# Nanobody variants against an anti-sigma factor antagonist from Cytophagales

Target, the anti-sigma factor antagonist: MKITQQSTESTLTLSLDGELDASSSVLLDTELSKPEILNNQKVLIDCRQLNYISSAGLGVFISHLQTFQDAGVKLVFFNMQDKVHNVFEILGLDSLMTIVPSEVEAVAV

Starting nanobody (VHH): QLQLVESGGGLVQAGGSLRLSCTASGSSDIMGWFRQGPGKEREFVAYIVEYRGSTYYADSVKGRFTISRDNAKNTLYLQMNSLKSEDTAVYYCAALVDGDYFEIVWGKGTRVTVSS

The two are predicted to dock like this:
Amino acid sequence: MKITQQSTESTLTLSLDGELDASSSVLLDTELSKPEILNNQKVLIDCRQLNYISSAGLGVFISHLQTFQDAGVKLVFFNMQDKVHNVFEILGLDSLMTIVPSEVEAVAV
Amino acid sequence: QLQLVESGGGLVQAGGSLRLSCTASGSSDIMGWFRQGPGKEREFVAYIVEYRGSTYYADSVKGRFTISRDNAKNTLYLQMNSLKSEDTAVYYCAALVDGDYFEIVWGKGTRVTVSS
């Protein structure tokens, strides 16, 4: 899996390309654990190329939700493929996370 | 095949406490509690993640409920304090299972009734 990033003044966008499994989850966790990530107002997760998510990958996102919430940093997912989005819906995580269809909507959060 | 059995539900007065248990036949990277109140859809209560032992709570229970896990016993707990009438529900243990398909395994549920 490949993670790329783009920054603006107050927004960091992480683009996930491939499969988020047990081994690649370490890469995501490393990015989300950087202290400077909390200096952003928003962290956007571009899921357009995210083809699969394992329980380990999902666990990384869940393990960071409280930290982002406590810091007042918005964590927003967008461009999620239906098969991946369905996993979040089945688990009820779509009510806990901000998931929107497009980048335009994600920027507006 | 992973099996989950909840216990510890019952009748309790508002302001009281109750501890739910969920015994699992195996381990899972993510386990949690959900609940379904009368005439309502099933809603998230809490997650616990094997990675770092991280927890996450629904806003409605944050500060009152504590999820924990005893890995030696494969048992998940939900300590519920300061119970309110709106906490009345059937509580379900859940675990995520990886395989060819990503799926949730559910317990049968345990009923909690909070009286005024």

The site was largely helical. It ran from target loop residues Y52 to S54 along the helix beginning at S55, and included target D29 and a hydrophobic group formed by V87, I90, L91, L93 and L96. All structures and binding effects described here were computed, and none was measured. Each variant was made from the running best, initially the starting nanobody, and compared with it.

## D29→K

D29→K left the modelled interface about the same. Binder D29 had hydrogen-bonded to target S55, whereas lysine rested against target A56. Neither that bond nor the negative charge appeared essential, and the starting design remained the running best.

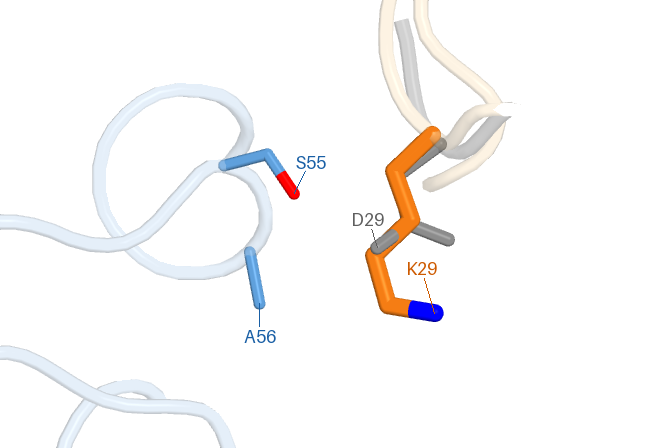
D29→K beside target S55 and A56, with the old side chain in gray, the new one in orange and target residues in blue. The close-ups each come from a single predicted structure, whose polar contacts are dashed; the text counts only contacts that most of the models share.

## I30→R/L96→Y

I30→R/L96→Y was predicted to impair binding severely. Binder I30 had touched target S55, L58, G59 and I62, and binder L96 had met S55 and L91. Neither replacement could be placed reliably. Larger, more polar side chains may fit this mostly nonpolar surface poorly, but their effects were not separated. Both edits were dropped.

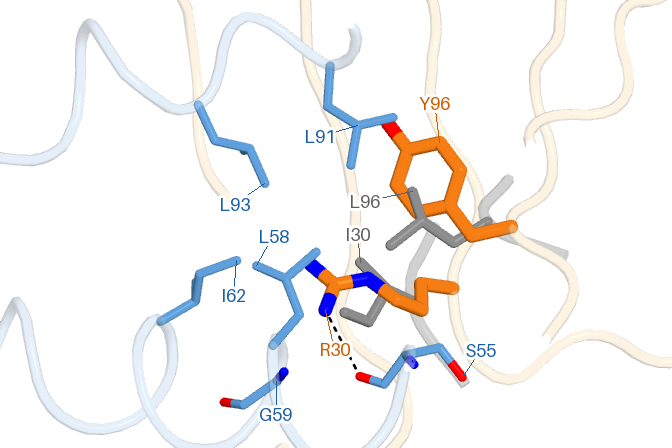
I30→R/L96→Y with target S55, L58, G59, I62, L91 and L93.

## Y56→L

With Y56→L, the modelled interface improved. Leucine kept the tyrosine's contacts with target L65 and L96 and also reached I62, while binder Y47 settled against target L91. A compact aliphatic side chain probably suited this hydrophobic patch better than a phenol ring. This variant became the running best.

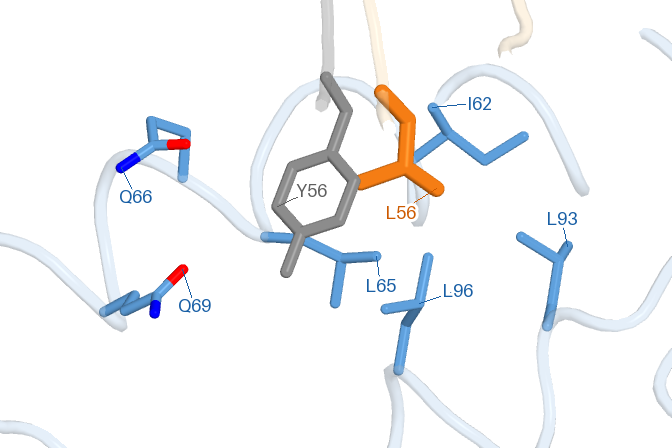
Y56→L among target I62, L65, Q66, Q69, L93 and L96.

## I30→A

The modelled interface deteriorated with I30→A, which was not kept. Isoleucine had lain against target S55 and L58, but alanine made no lasting contact, presumably because it was too short. Binder D29 also lost its hydrogen bond to target S55, although binder D98 gained contact there.

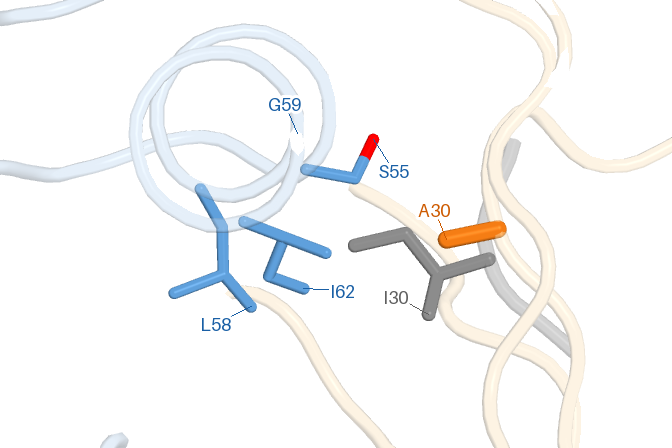
I30→A facing target S55, L58, G59 and I62.

## F102→D

F102→D was predicted to impair binding and was discarded. The phenyl ring had covered target I53, S54, S55 and V87, whereas aspartate had no stable partner. A short, charged group evidently could not replace that nonpolar coverage.

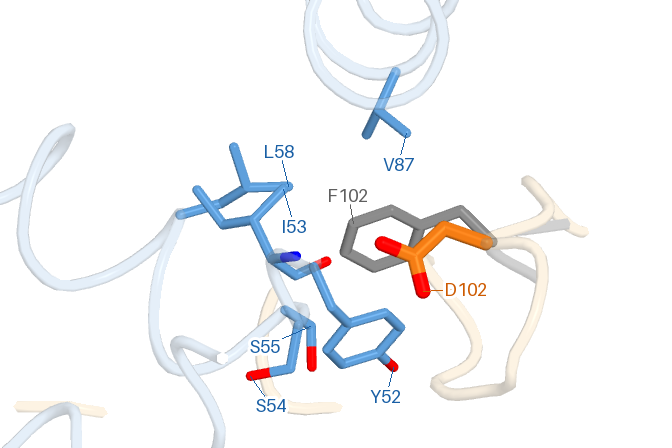
F102→D near target Y52 to S55, L58 and V87.

## I30→H

I30→H made the modelled interface deteriorate. Histidine stayed against target S55 and hydrogen-bonded to its backbone, but lacked the isoleucine's contact with target L58. The new bond apparently did not repay the lost hydrophobic contact, and binder I30 was retained.

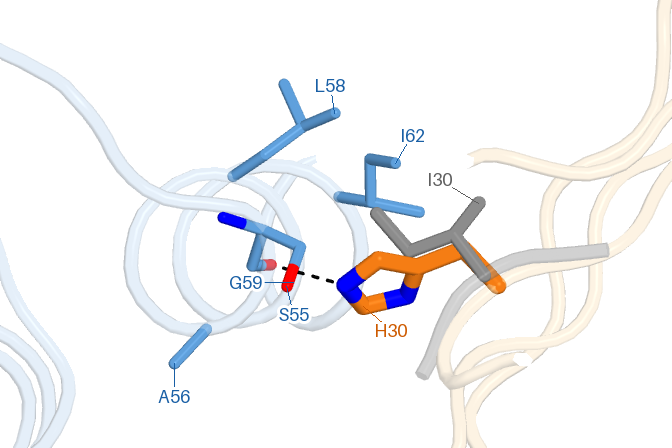
I30→H alongside target S55, A56, L58, G59 and I62.

## F102→R

Predicted binding was impaired by F102→R. Like phenylalanine, arginine touched target S54 and V87. It also reached target Y52 and hydrogen-bonded to the I53 backbone, but left S55. The cost of placing a charge beside target V87 may have outweighed these additions. The running best was unchanged.

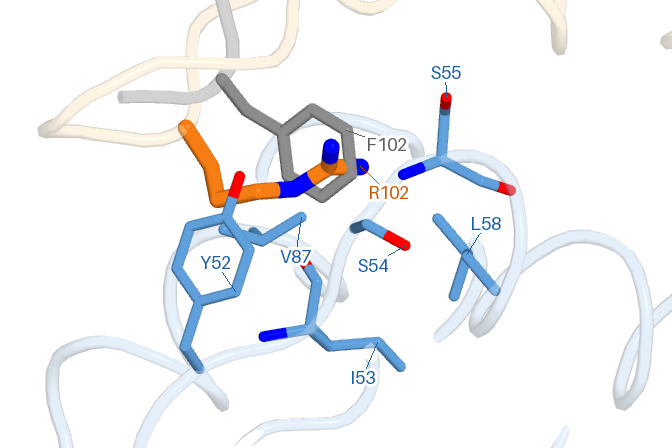
F102→R with target Y52 to S55, L58 and V87.

## Y51→L

Y51→L improved the modelled interface greatly. Tyrosine had hydrogen-bonded to target D29 and touched S63, while leucine lay against target V60 instead. Binder R52 gained a hydrogen bond to target S63, and binder I30 and D98 gained contacts with target G59 and S55, respectively. Pairing leucine with valine may have seated the binder better along the helix. The edit joined Y56→L in the running best.

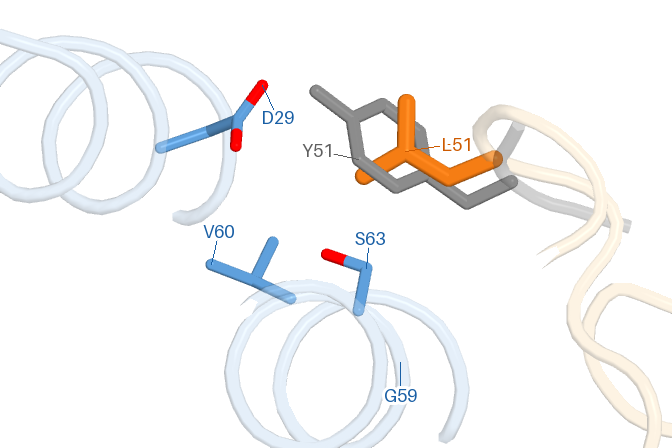
Y51→L beside target D29, G59, V60 and S63.

## D29→M

Predicted binding was essentially unchanged by D29→M, which was not carried forward. Methionine preserved the aspartate's contacts with target S55 and A56 without its hydrogen bond, again suggesting a tolerant binder position.

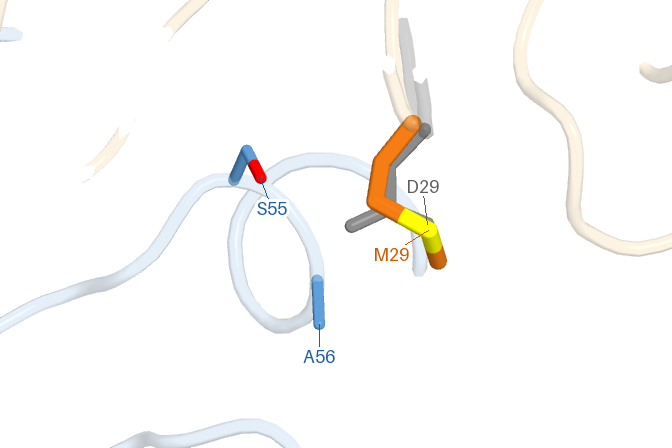
D29→M next to target S55 and A56.

## Y47→D/F102→R

The modelled interface deteriorated sharply with Y47→D/F102→R. Binder Y47 had hydrogen-bonded to the target L91 backbone and leaned on L91 and L93, but aspartate only grazed target I62 and L93. Arginine bonded to the target I53 backbone and retained V87, losing the phenylalanine's contacts with S54, S55 and L58. Binder L96 shifted from target L91 to S55.

F102→R alone had done less harm in an earlier background, so a carboxylate near the target leucines probably added to the damage. Neither edit was kept.

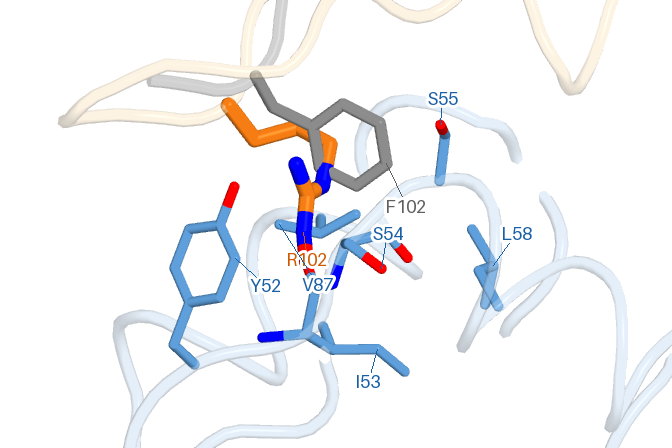
The F102→R edit of this pair, with target Y52 to S55, L58 and V87.

## I30→L

With I30→L, the modelled interface held about level. Leucine kept the contact with target L58 and exchanged G59 for I62. Taken with the alanine and histidine variants, this suggested a preference for an aliphatic side chain long enough to reach target L58. The running best kept isoleucine.

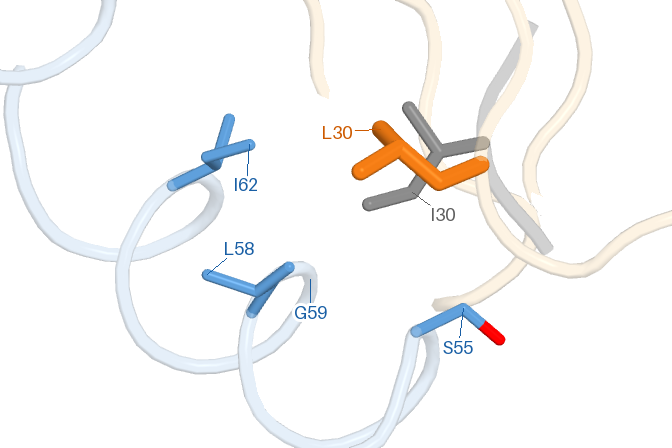
I30→L facing target S55, L58, G59 and I62.

## L96→I

L96→I made little difference to predicted binding and was not retained. Both isomers touched target L91, so either seemed adequate there. Added contacts of binder I30 with target I62 and binder Y101 with target V87 brought no evident benefit.

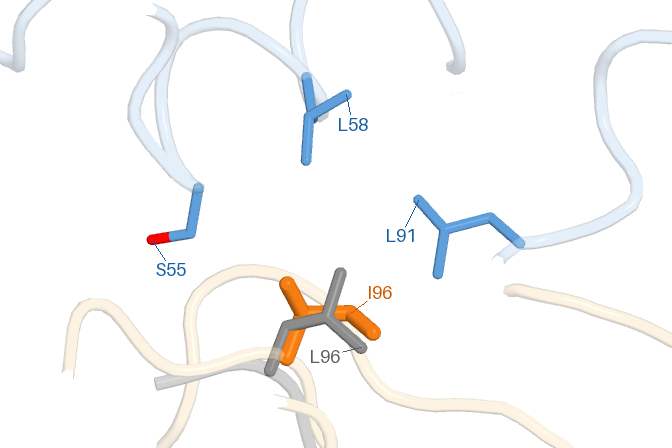
L96→I near target S55, L58 and L91.

## S54→Y

S54→Y was predicted to impair binding strongly and was dropped. Serine had touched target S63, whereas tyrosine spread across target I62, S63 and Q66 and hydrogen-bonded to the Q66 backbone. These contacts did not explain the outcome, although the ring may have been too bulky so close to the helix.

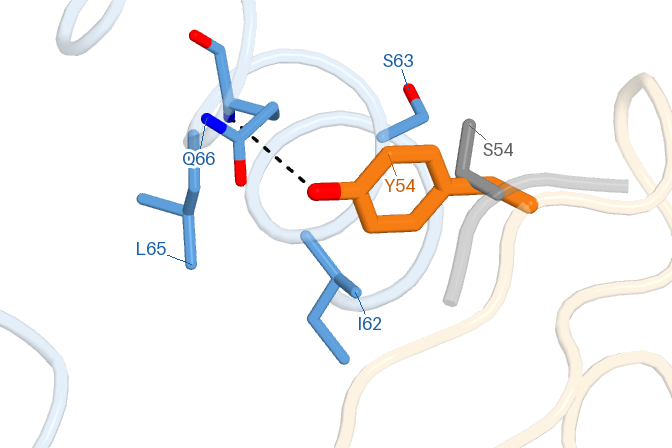
S54→Y alongside target I62, S63, L65 and Q66.

## Y47→N/F102→R

Y47→N/F102→R caused a large deterioration of the modelled interface. Asparagine lost the tyrosine's bond to the target L91 backbone and merely brushed I62 and L93. Binder L96 again moved from target L91 to S55. Arginine gave up target S54, S55 and L58, contacting Y52, I53 and V87 and bonding to the I53 and K83 backbones.

Because neutral asparagine fared like aspartate in the same pairing, lost reach toward target L91 seemed a likelier problem than charge alone. The pair was set aside.

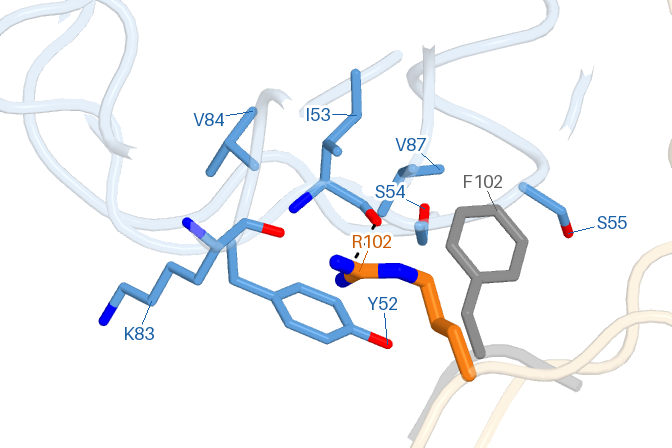
The F102→R edit of this pair, with target Y52 to S55, K83, V84 and V87.

## Y47→H/F102→I

Y47→H/F102→I was predicted to improve binding. Histidine preserved the tyrosine's backbone hydrogen bond and contact with target L91, though not the contact with L93. Isoleucine kept target S55 and V87 while releasing S54 and L58. Binder L96 gained contact with target S55, and the backbone of binder G99 hydrogen-bonded to target Y52.

The smaller side chains may have maintained the important interactions while letting the neighbouring binder loop settle. Neither edit could be credited alone, and both entered the running best.

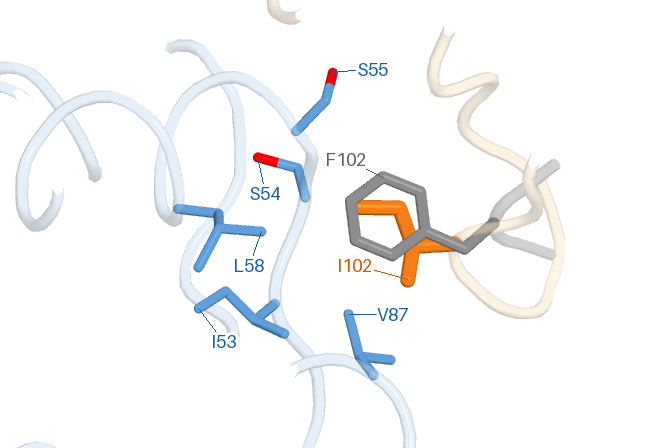
The F102→I edit of this pair, with target I53, S54, S55, L58 and V87.

## L51→Y

The modelled interface deteriorated with L51→Y, so leucine stayed. Tyrosine recovered its hydrogen bond to target D29 at the expense of the V60 contact. Binder R52 lost its bond to target S63, and binder D29 its contact with target A56. This reversal supported the inference that the nonpolar pairing was more useful.

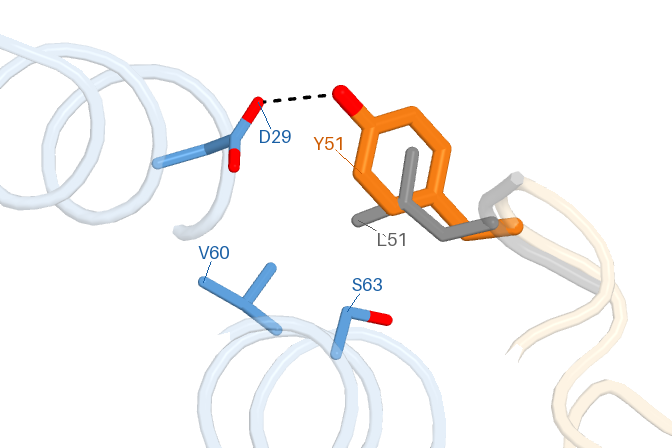
L51→Y beside target D29, V60 and S63.

## L51→H

L51→H was predicted to impair binding and was not adopted. Histidine lost target V60 without finding another consistent partner, and binder D29 left target A56. A new hydrogen bond from binder S54 to target S63, and contacts of binder I102 with target I53 and S54, apparently did not compensate.

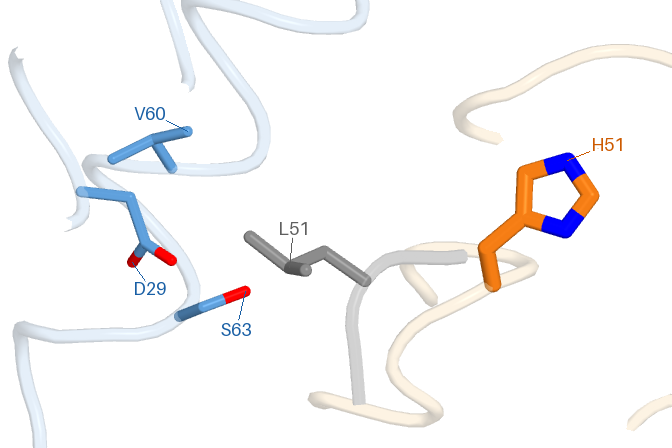
L51→H near target D29, V60 and S63.

## Y47→H/Y51→L/Y56→L/F102→I

The overall best design: QLQLVESGGGLVQAGGSLRLSCTASGSSDIMGWFRQGPGKEREFVAHIVELRGSTLYADSVKGRFTISRDNAKNTLYLQMNSLKSEDTAVYYCAALVDGDYIEIVWGKGTRVTVSS

This design carried Y47→H/Y51→L/Y56→L/F102→I. Its interface was modelled with confidence, and its predicted binding was greatly improved over the start.

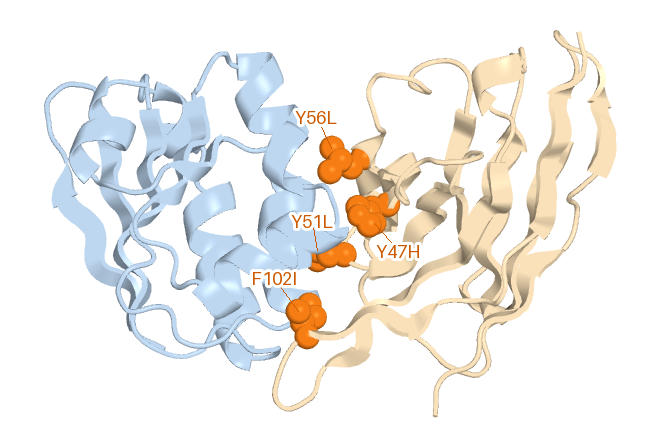
The final complex, with the target in pale blue, the binder in pale orange and side chains that differ from the start as orange spheres.

## What the target wants from a binder

The predictions favored medium-sized aliphatic side chains on the target's hydrophobic patches: binder L51 on target V60, binder L56 on target I62, L65 and L96, and leucine or isoleucine at binder positions 30 and 96, facing target L58 and L91, respectively. Binder position 102 was best served by a nonpolar residue on target V87, and position 47 by a ring able to hydrogen-bond to the target L91 backbone. H47 with I102 was the best pairing tried. Binder position 29 accepted aspartate, lysine or methionine.

On the binder, the predictions disfavored charge at 102, alanine or histidine at 30, polar rings at 51 and tyrosine in place of the small S54. I30→R/L96→Y also fared poorly, as did short polar residues at 47 combined with R102. Extra hydrogen bonds did not improve predicted binding when they came at the cost of a well-matched hydrophobic contact.